Edits to a minibinder against the Making large colonies protein

The target is the Making large colonies protein of Enterobacteriaceae.

Target sequence: MVADSQPGHIDQIKQTNAGAVYRLIDQLGPVSRIDLSRFAQLAPASITKIVREMLEAHLVQETEIQDPGSRGRPAVGLMVETEAWHYLSVRISRGEIHLALRDLSSKLVVEEQLELALQHEQPFLSRVVEHIDRFLFAIKRSWNA

Starting binder: MSFQLTPPIFIGEDIIIILIEPKDGKVLKVKYVETDDGVLSAFYNDEDPKEAAIQMLLEFLKL

All structures and outcomes described here are model predictions, not experimental results.

Round 1. L19A/I54L underperforms the starting design in silico. Originally, binder Leu19, in the first strand, grazes target His86 and Tyr87, and Ile54, in the second helix, rests against target Tyr22. The variant cannot be placed reliably on the target, so contacts offer no explanation.

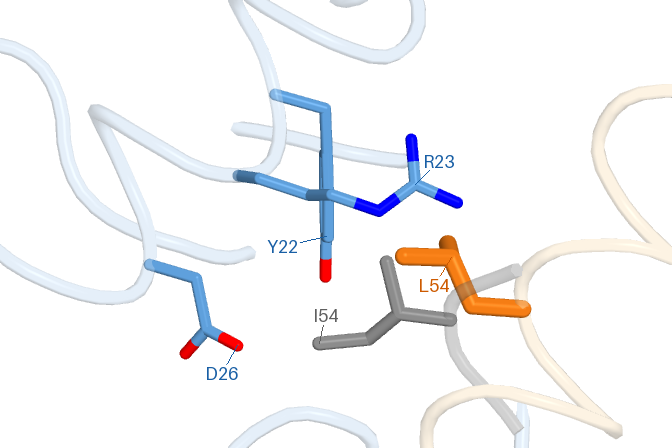
I54L beside target Tyr22, Arg23 and Asp26, with the old side chain gray, the new one orange and target residues blue. These views use one predicted model apiece and draw its polar contacts as dashes; the text goes by what most predictions agree on, which may be fewer bonds.

Round 2. E21L is favored by the calculation and is carried forward. Binder Glu21 only brushes target Trp85 and Trp143. In a shifted pose, Leu21 forms a backbone hydrogen bond with target His86 and lies against His86 and Leu136. Replacing a charge with a hydrophobic side chain probably helps the strand settle on this largely nonpolar patch.

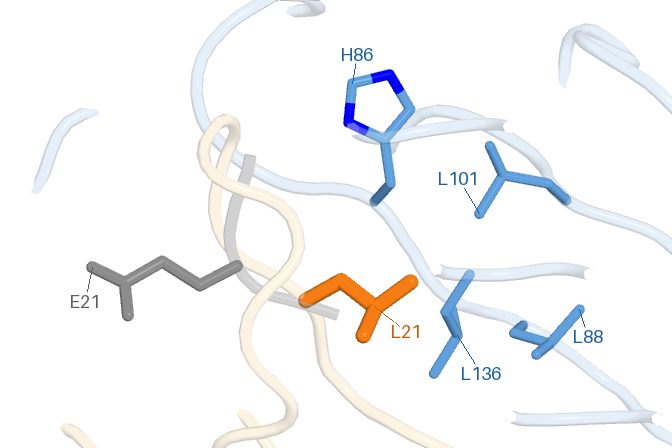
E21L with target His86, Leu88, Leu101 and Leu136, the old binder superimposed on the new pose.

Round 3. I17V/K50R is computed to be unfavorable relative to the best design so far. Binder Val17 keeps the backbone bond to target Val90 but loses contact with Ile92. In the helix, Arg50 preserves the salt bridge to target Asp26 and also reaches Tyr87 and the Leu104 backbone. These added contacts bring no net benefit.

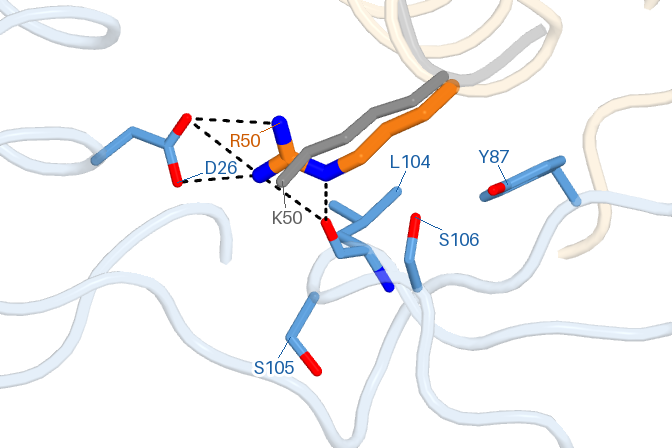
K50R with target Asp26, Tyr87, Leu104, Ser105 and Ser106.

Round 4. I9D/P22D outperforms the best design so far in silico, and both loop edits are retained. Binder position 9 makes no persistent contact either way, and Asp22 meets target Trp85 as proline did. Binder Val27 gains target Leu136, while Leu5 leaves target Leu125. The contacts do not clearly explain the improvement.

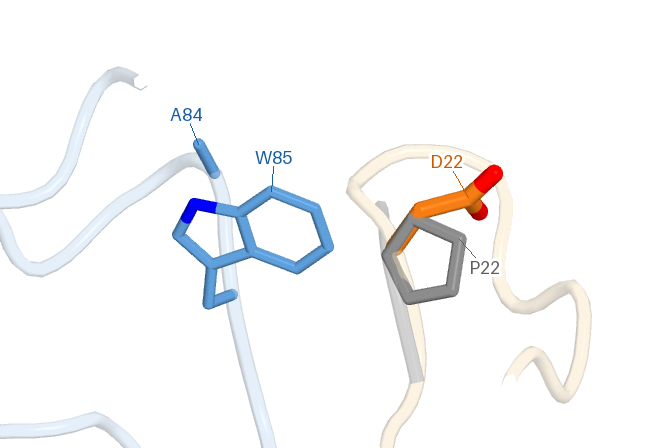
P22D beside target Ala84 and Trp85.

Round 5. The calculation disfavors I15V/I18V/Q55D. Binder Val15 keeps the backbone bond to target Ile92 and adds packing there, while position 18 still only skims target Leu88. In the helix, Asp55 turns a hydrogen bond with target Arg23 into a salt bridge. These apparently benign changes leave the decline unexplained.

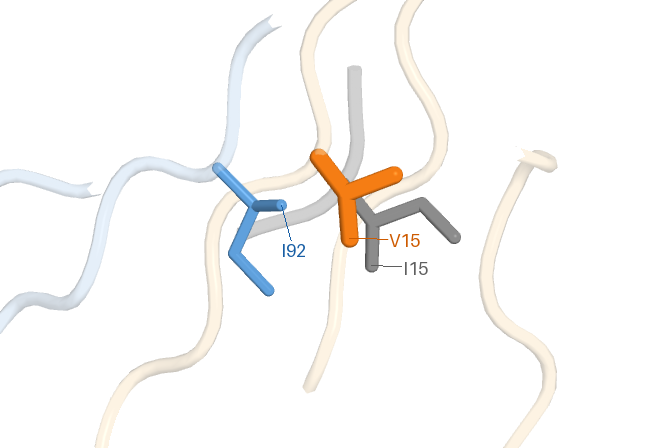
I15V beside target Ile92.

Round 6. I17V/T35A/L57Q is strongly disfavored by the calculation. Binder Val17 again loses target Ile92, and loop residue Ala35 makes only a glancing contact with target Arg91. Binder Leu57 sits among target Leu59, Trp85 and Leu104; glutamine keeps just the first two. A polar amide in this hydrophobic patch is a plausible cost, though it is not tested alone.

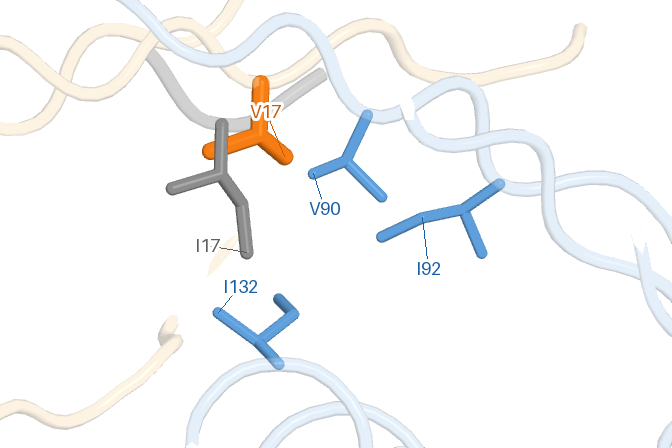
I17V with target Val90, Ile92 and Ile132.

Round 7. K50H/L57M underperforms by a wide margin in silico. Binder His50 touches target Ser106 but replaces the Asp26 salt bridge with a hydrogen bond, and Met57 loses target Leu104. Histidine is mostly uncharged and may be a poorer partner for aspartate, although either edit could be responsible.

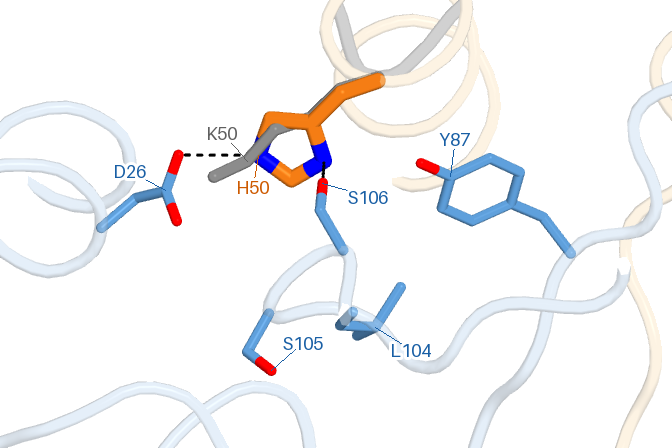
K50H with target Asp26, Tyr87, Leu104, Ser105 and Ser106.

Round 8. P7S/L58E/L61I is computed to be highly unfavorable. Binder Pro7 rests on target Leu125 and Val129, whereas serine scarcely reaches Leu125. In the helix, Glu58 turns marginal contacts into a hydrogen bond with the target Gly19 backbone and a salt bridge with Arg23, while Ile61 trades target Trp85 for Ala57. Lost hydrophobic packing may outweigh the polar gains.

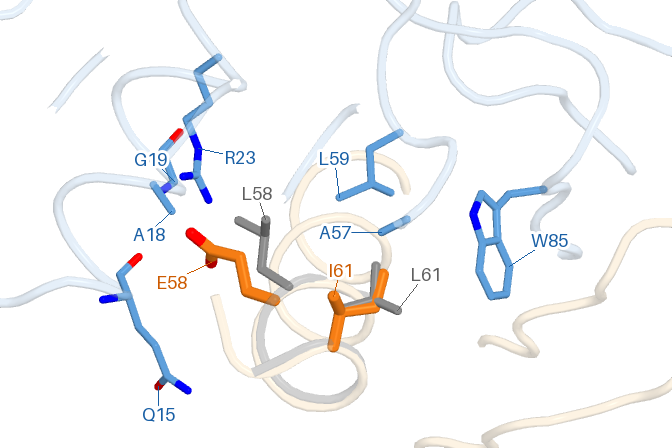
L61I and L58E with target Gly19, Arg23, Ala57, Leu59 and Trp85.

Round 9. The calculation favors E13D/I17V/P49A, which becomes the best design so far. Each edited binder residue loses some contact: Asp13 no longer brushes target Ile92, Val17 gives up packing on it, and Ala49 loosens the contact with target Ser89. However, the pose shifts. Binder Asp46 gains a salt bridge with target Arg102, Tyr44 a backbone hydrogen bond to target Arg91, and Leu5 a contact with target Phe124. The benefit may come from this repositioning, and I17V, present in two earlier setbacks, is evidently tolerable here.

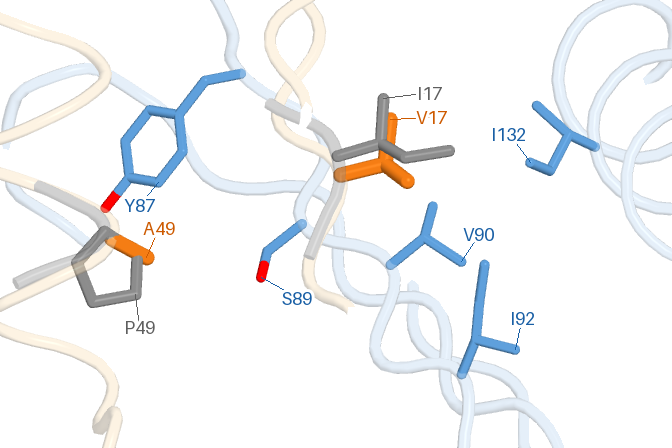
I17V and P49A with target Tyr87, Ser89, Val90, Ile92 and Ile132.

Round 10. I16T/I18H/L21V underperforms severely in silico. Binder Thr16 and His18 lose the isoleucines' packing against target Arg91 and Ser89, respectively. Val21 still touches target His86 but loses its backbone bond and exchanges Leu136 for Trp143. The pose moves, suggesting that these smaller or more polar side chains together unseat the strand.

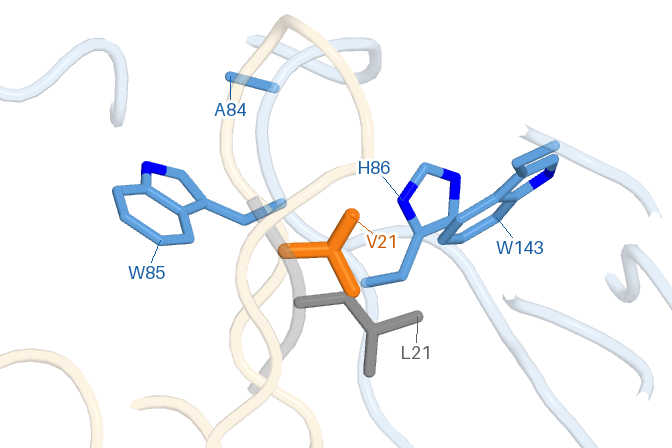
L21V with target Ala84, Trp85, His86 and Trp143, the old binder superimposed on the new pose.

Round 11. F10Y is computed to be about neutral and is not kept. Binder Phe10, in a loop, lies against target Arg94, whereas tyrosine finds no lasting partner. The contact between binder Leu5 and target Phe124 also disappears, so neither appears essential.

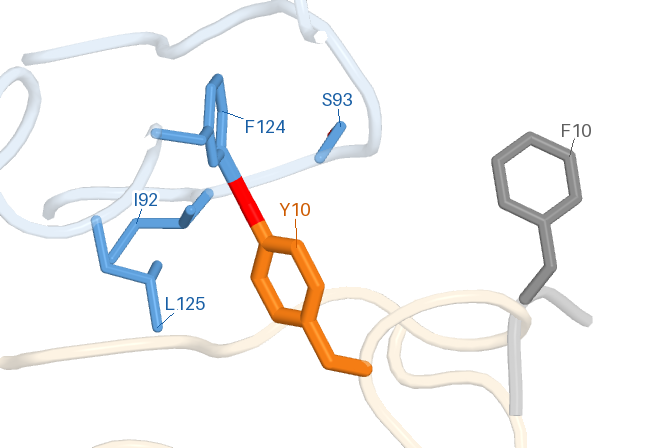
F10Y with target Ile92, Ser93, Phe124 and Leu125, the old binder superimposed on the new pose.

Round 12. The calculation strongly disfavors A53V. Both alanine and valine at this binder helix position contact target Tyr87, but binder Ile15 loses its packing on target Ile92, and Asp22 loses target Trp85. This lone edit suggests a tight space in which a bulkier, β-branched residue disturbs the wider fit.

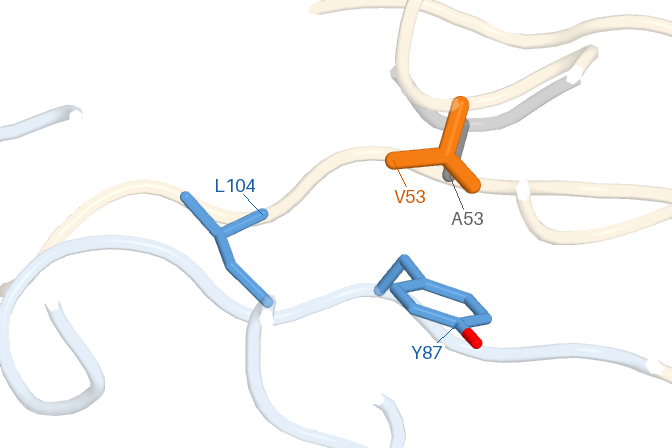
A53V beside target Tyr87 and Leu104.

Round 13. I16W/L19V/L57I performs about as well as the best design so far in silico and is set aside. Binder Trp16 keeps target Arg91 and adds Ser89, and Val19 preserves both the backbone bond and the packing with target Leu88. Ile57 retains only target Trp85, so losing Leu104 need not explain the setbacks in rounds 6 and 7.

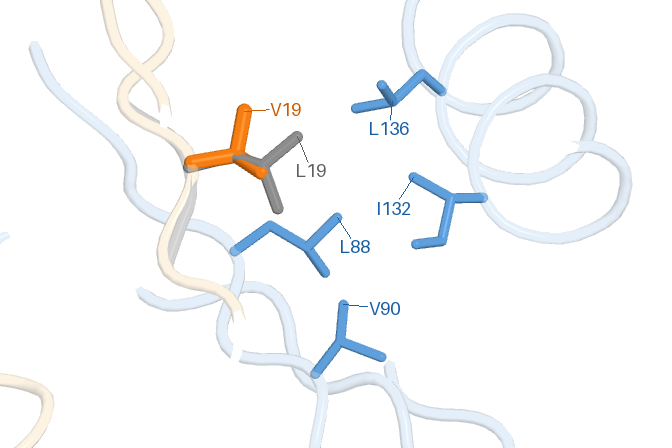
L19V with target Leu88, Val90, Ile132 and Leu136.

Round 14. I16L/L63K is computed to be very unfavorable. Binder Leu16 only grazes target Arg91, against which isoleucine packed. At the binder's C-terminus, Lys63 loses leucine's contact with target Glu53 and forms no salt bridge despite the opposite charge. The pose shifts, and either lost contact could contribute.

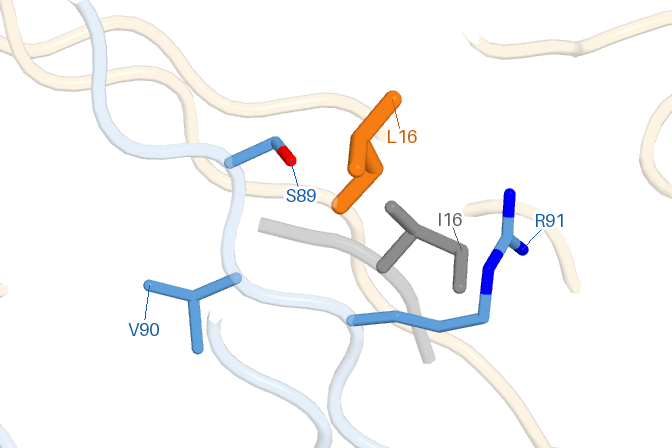
I16L with target Ser89, Val90 and Arg91.

Round 15. M1D/L61F is neither favored nor disfavored by the calculation and is not adopted. Binder position 1 stays free of the target. Phe61 loses target Leu59 but keeps Ala57 and Trp85, suggesting room for an aromatic ring.

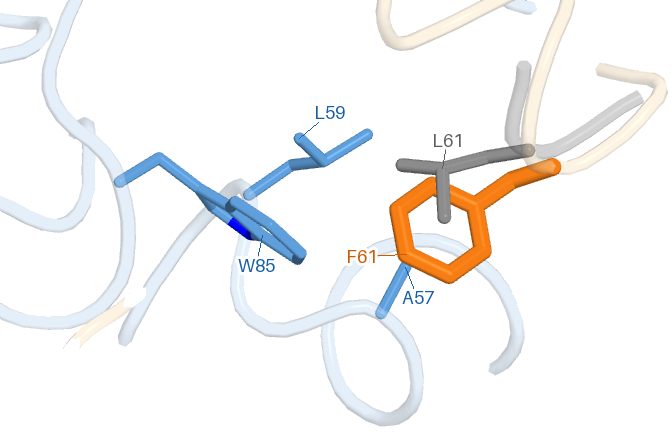
L61F with target Ala57, Leu59 and Trp85.

Round 16. F3Y makes little difference in silico and is not retained. Binder Phe3 has no stable partner, whereas tyrosine lies against target Val129 and Ile132 and hydrogen-bonds to Asp133 and the Val129 backbone. Losses elsewhere, including binder Lys50 against target Tyr87, may offset these gains.

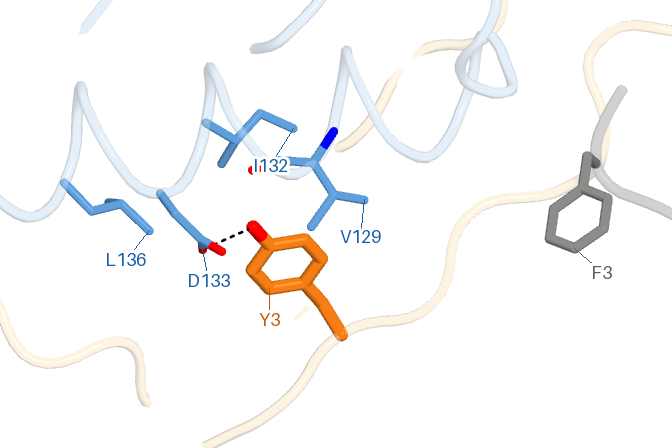
F3Y with target Val129, Ile132, Asp133 and Leu136, the old binder superimposed on the new pose.

Round 17. L5T/D24E/L58M is computed to be roughly neutral and is not kept. Binder Thr5 loses target Phe124, Glu24 turns a light touch on target Asn144 into packing and a backbone hydrogen bond, and the previously marginal position 58 reaches target Ala18. Binder Gln55 also loses its bond to target Arg23. These exchanges appear peripheral or offsetting.

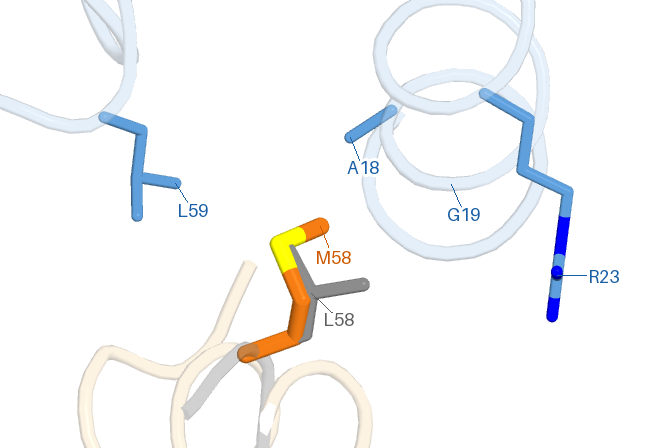
L58M with target Ala18, Gly19, Arg23 and Leu59.

The best design overall comes from round 9. It carries I9D/E13D/I17V/E21L/P22D/P49A, has a confidently predicted interface and far outperforms the start in silico.

Final binder: MSFQLTPPDFIGDDIIVILILDKDGKVLKVKYVETDDGVLSAFYNDEDAKEAAIQMLLEFLKL

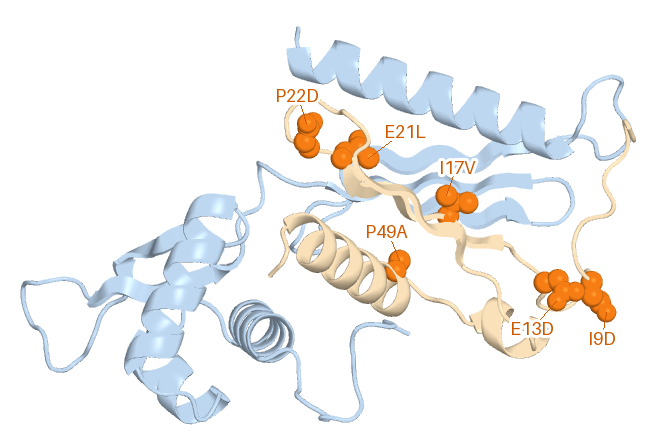
The final complex, with the target pale blue, the binder pale orange and side chains that differ from the start as orange spheres.

The predictions favor a binder strand that extends the target's sheet, with binder residues 15, 17, 19 and 21 bonded through the backbone to target Ile92, Val90, Leu88 and His86. Hydrophobic side chains suit this strand, most clearly leucine at 21 against target His86 and Leu136. They also favor a helix with small Ala53 against target Tyr87, Ile54 against target Tyr22, and hydrophobic residues at 57 and 61 against target Trp85 and Leu59. Acidic binder residues 14, 46 and 51 pair with target Arg91, Arg102 and Arg23, and binder Lys50 pairs with target Asp26.

The calculation argues most directly against valine at binder position 53 and glutamate at 21. Evidence from combined edits also cautions against polar residues at 16, 18 or 57 and against replacing Lys50 or Leu63. Individual contacts from the binder's N-terminal loop appear dispensable, and extra salt bridges do not by themselves ensure a better predicted design.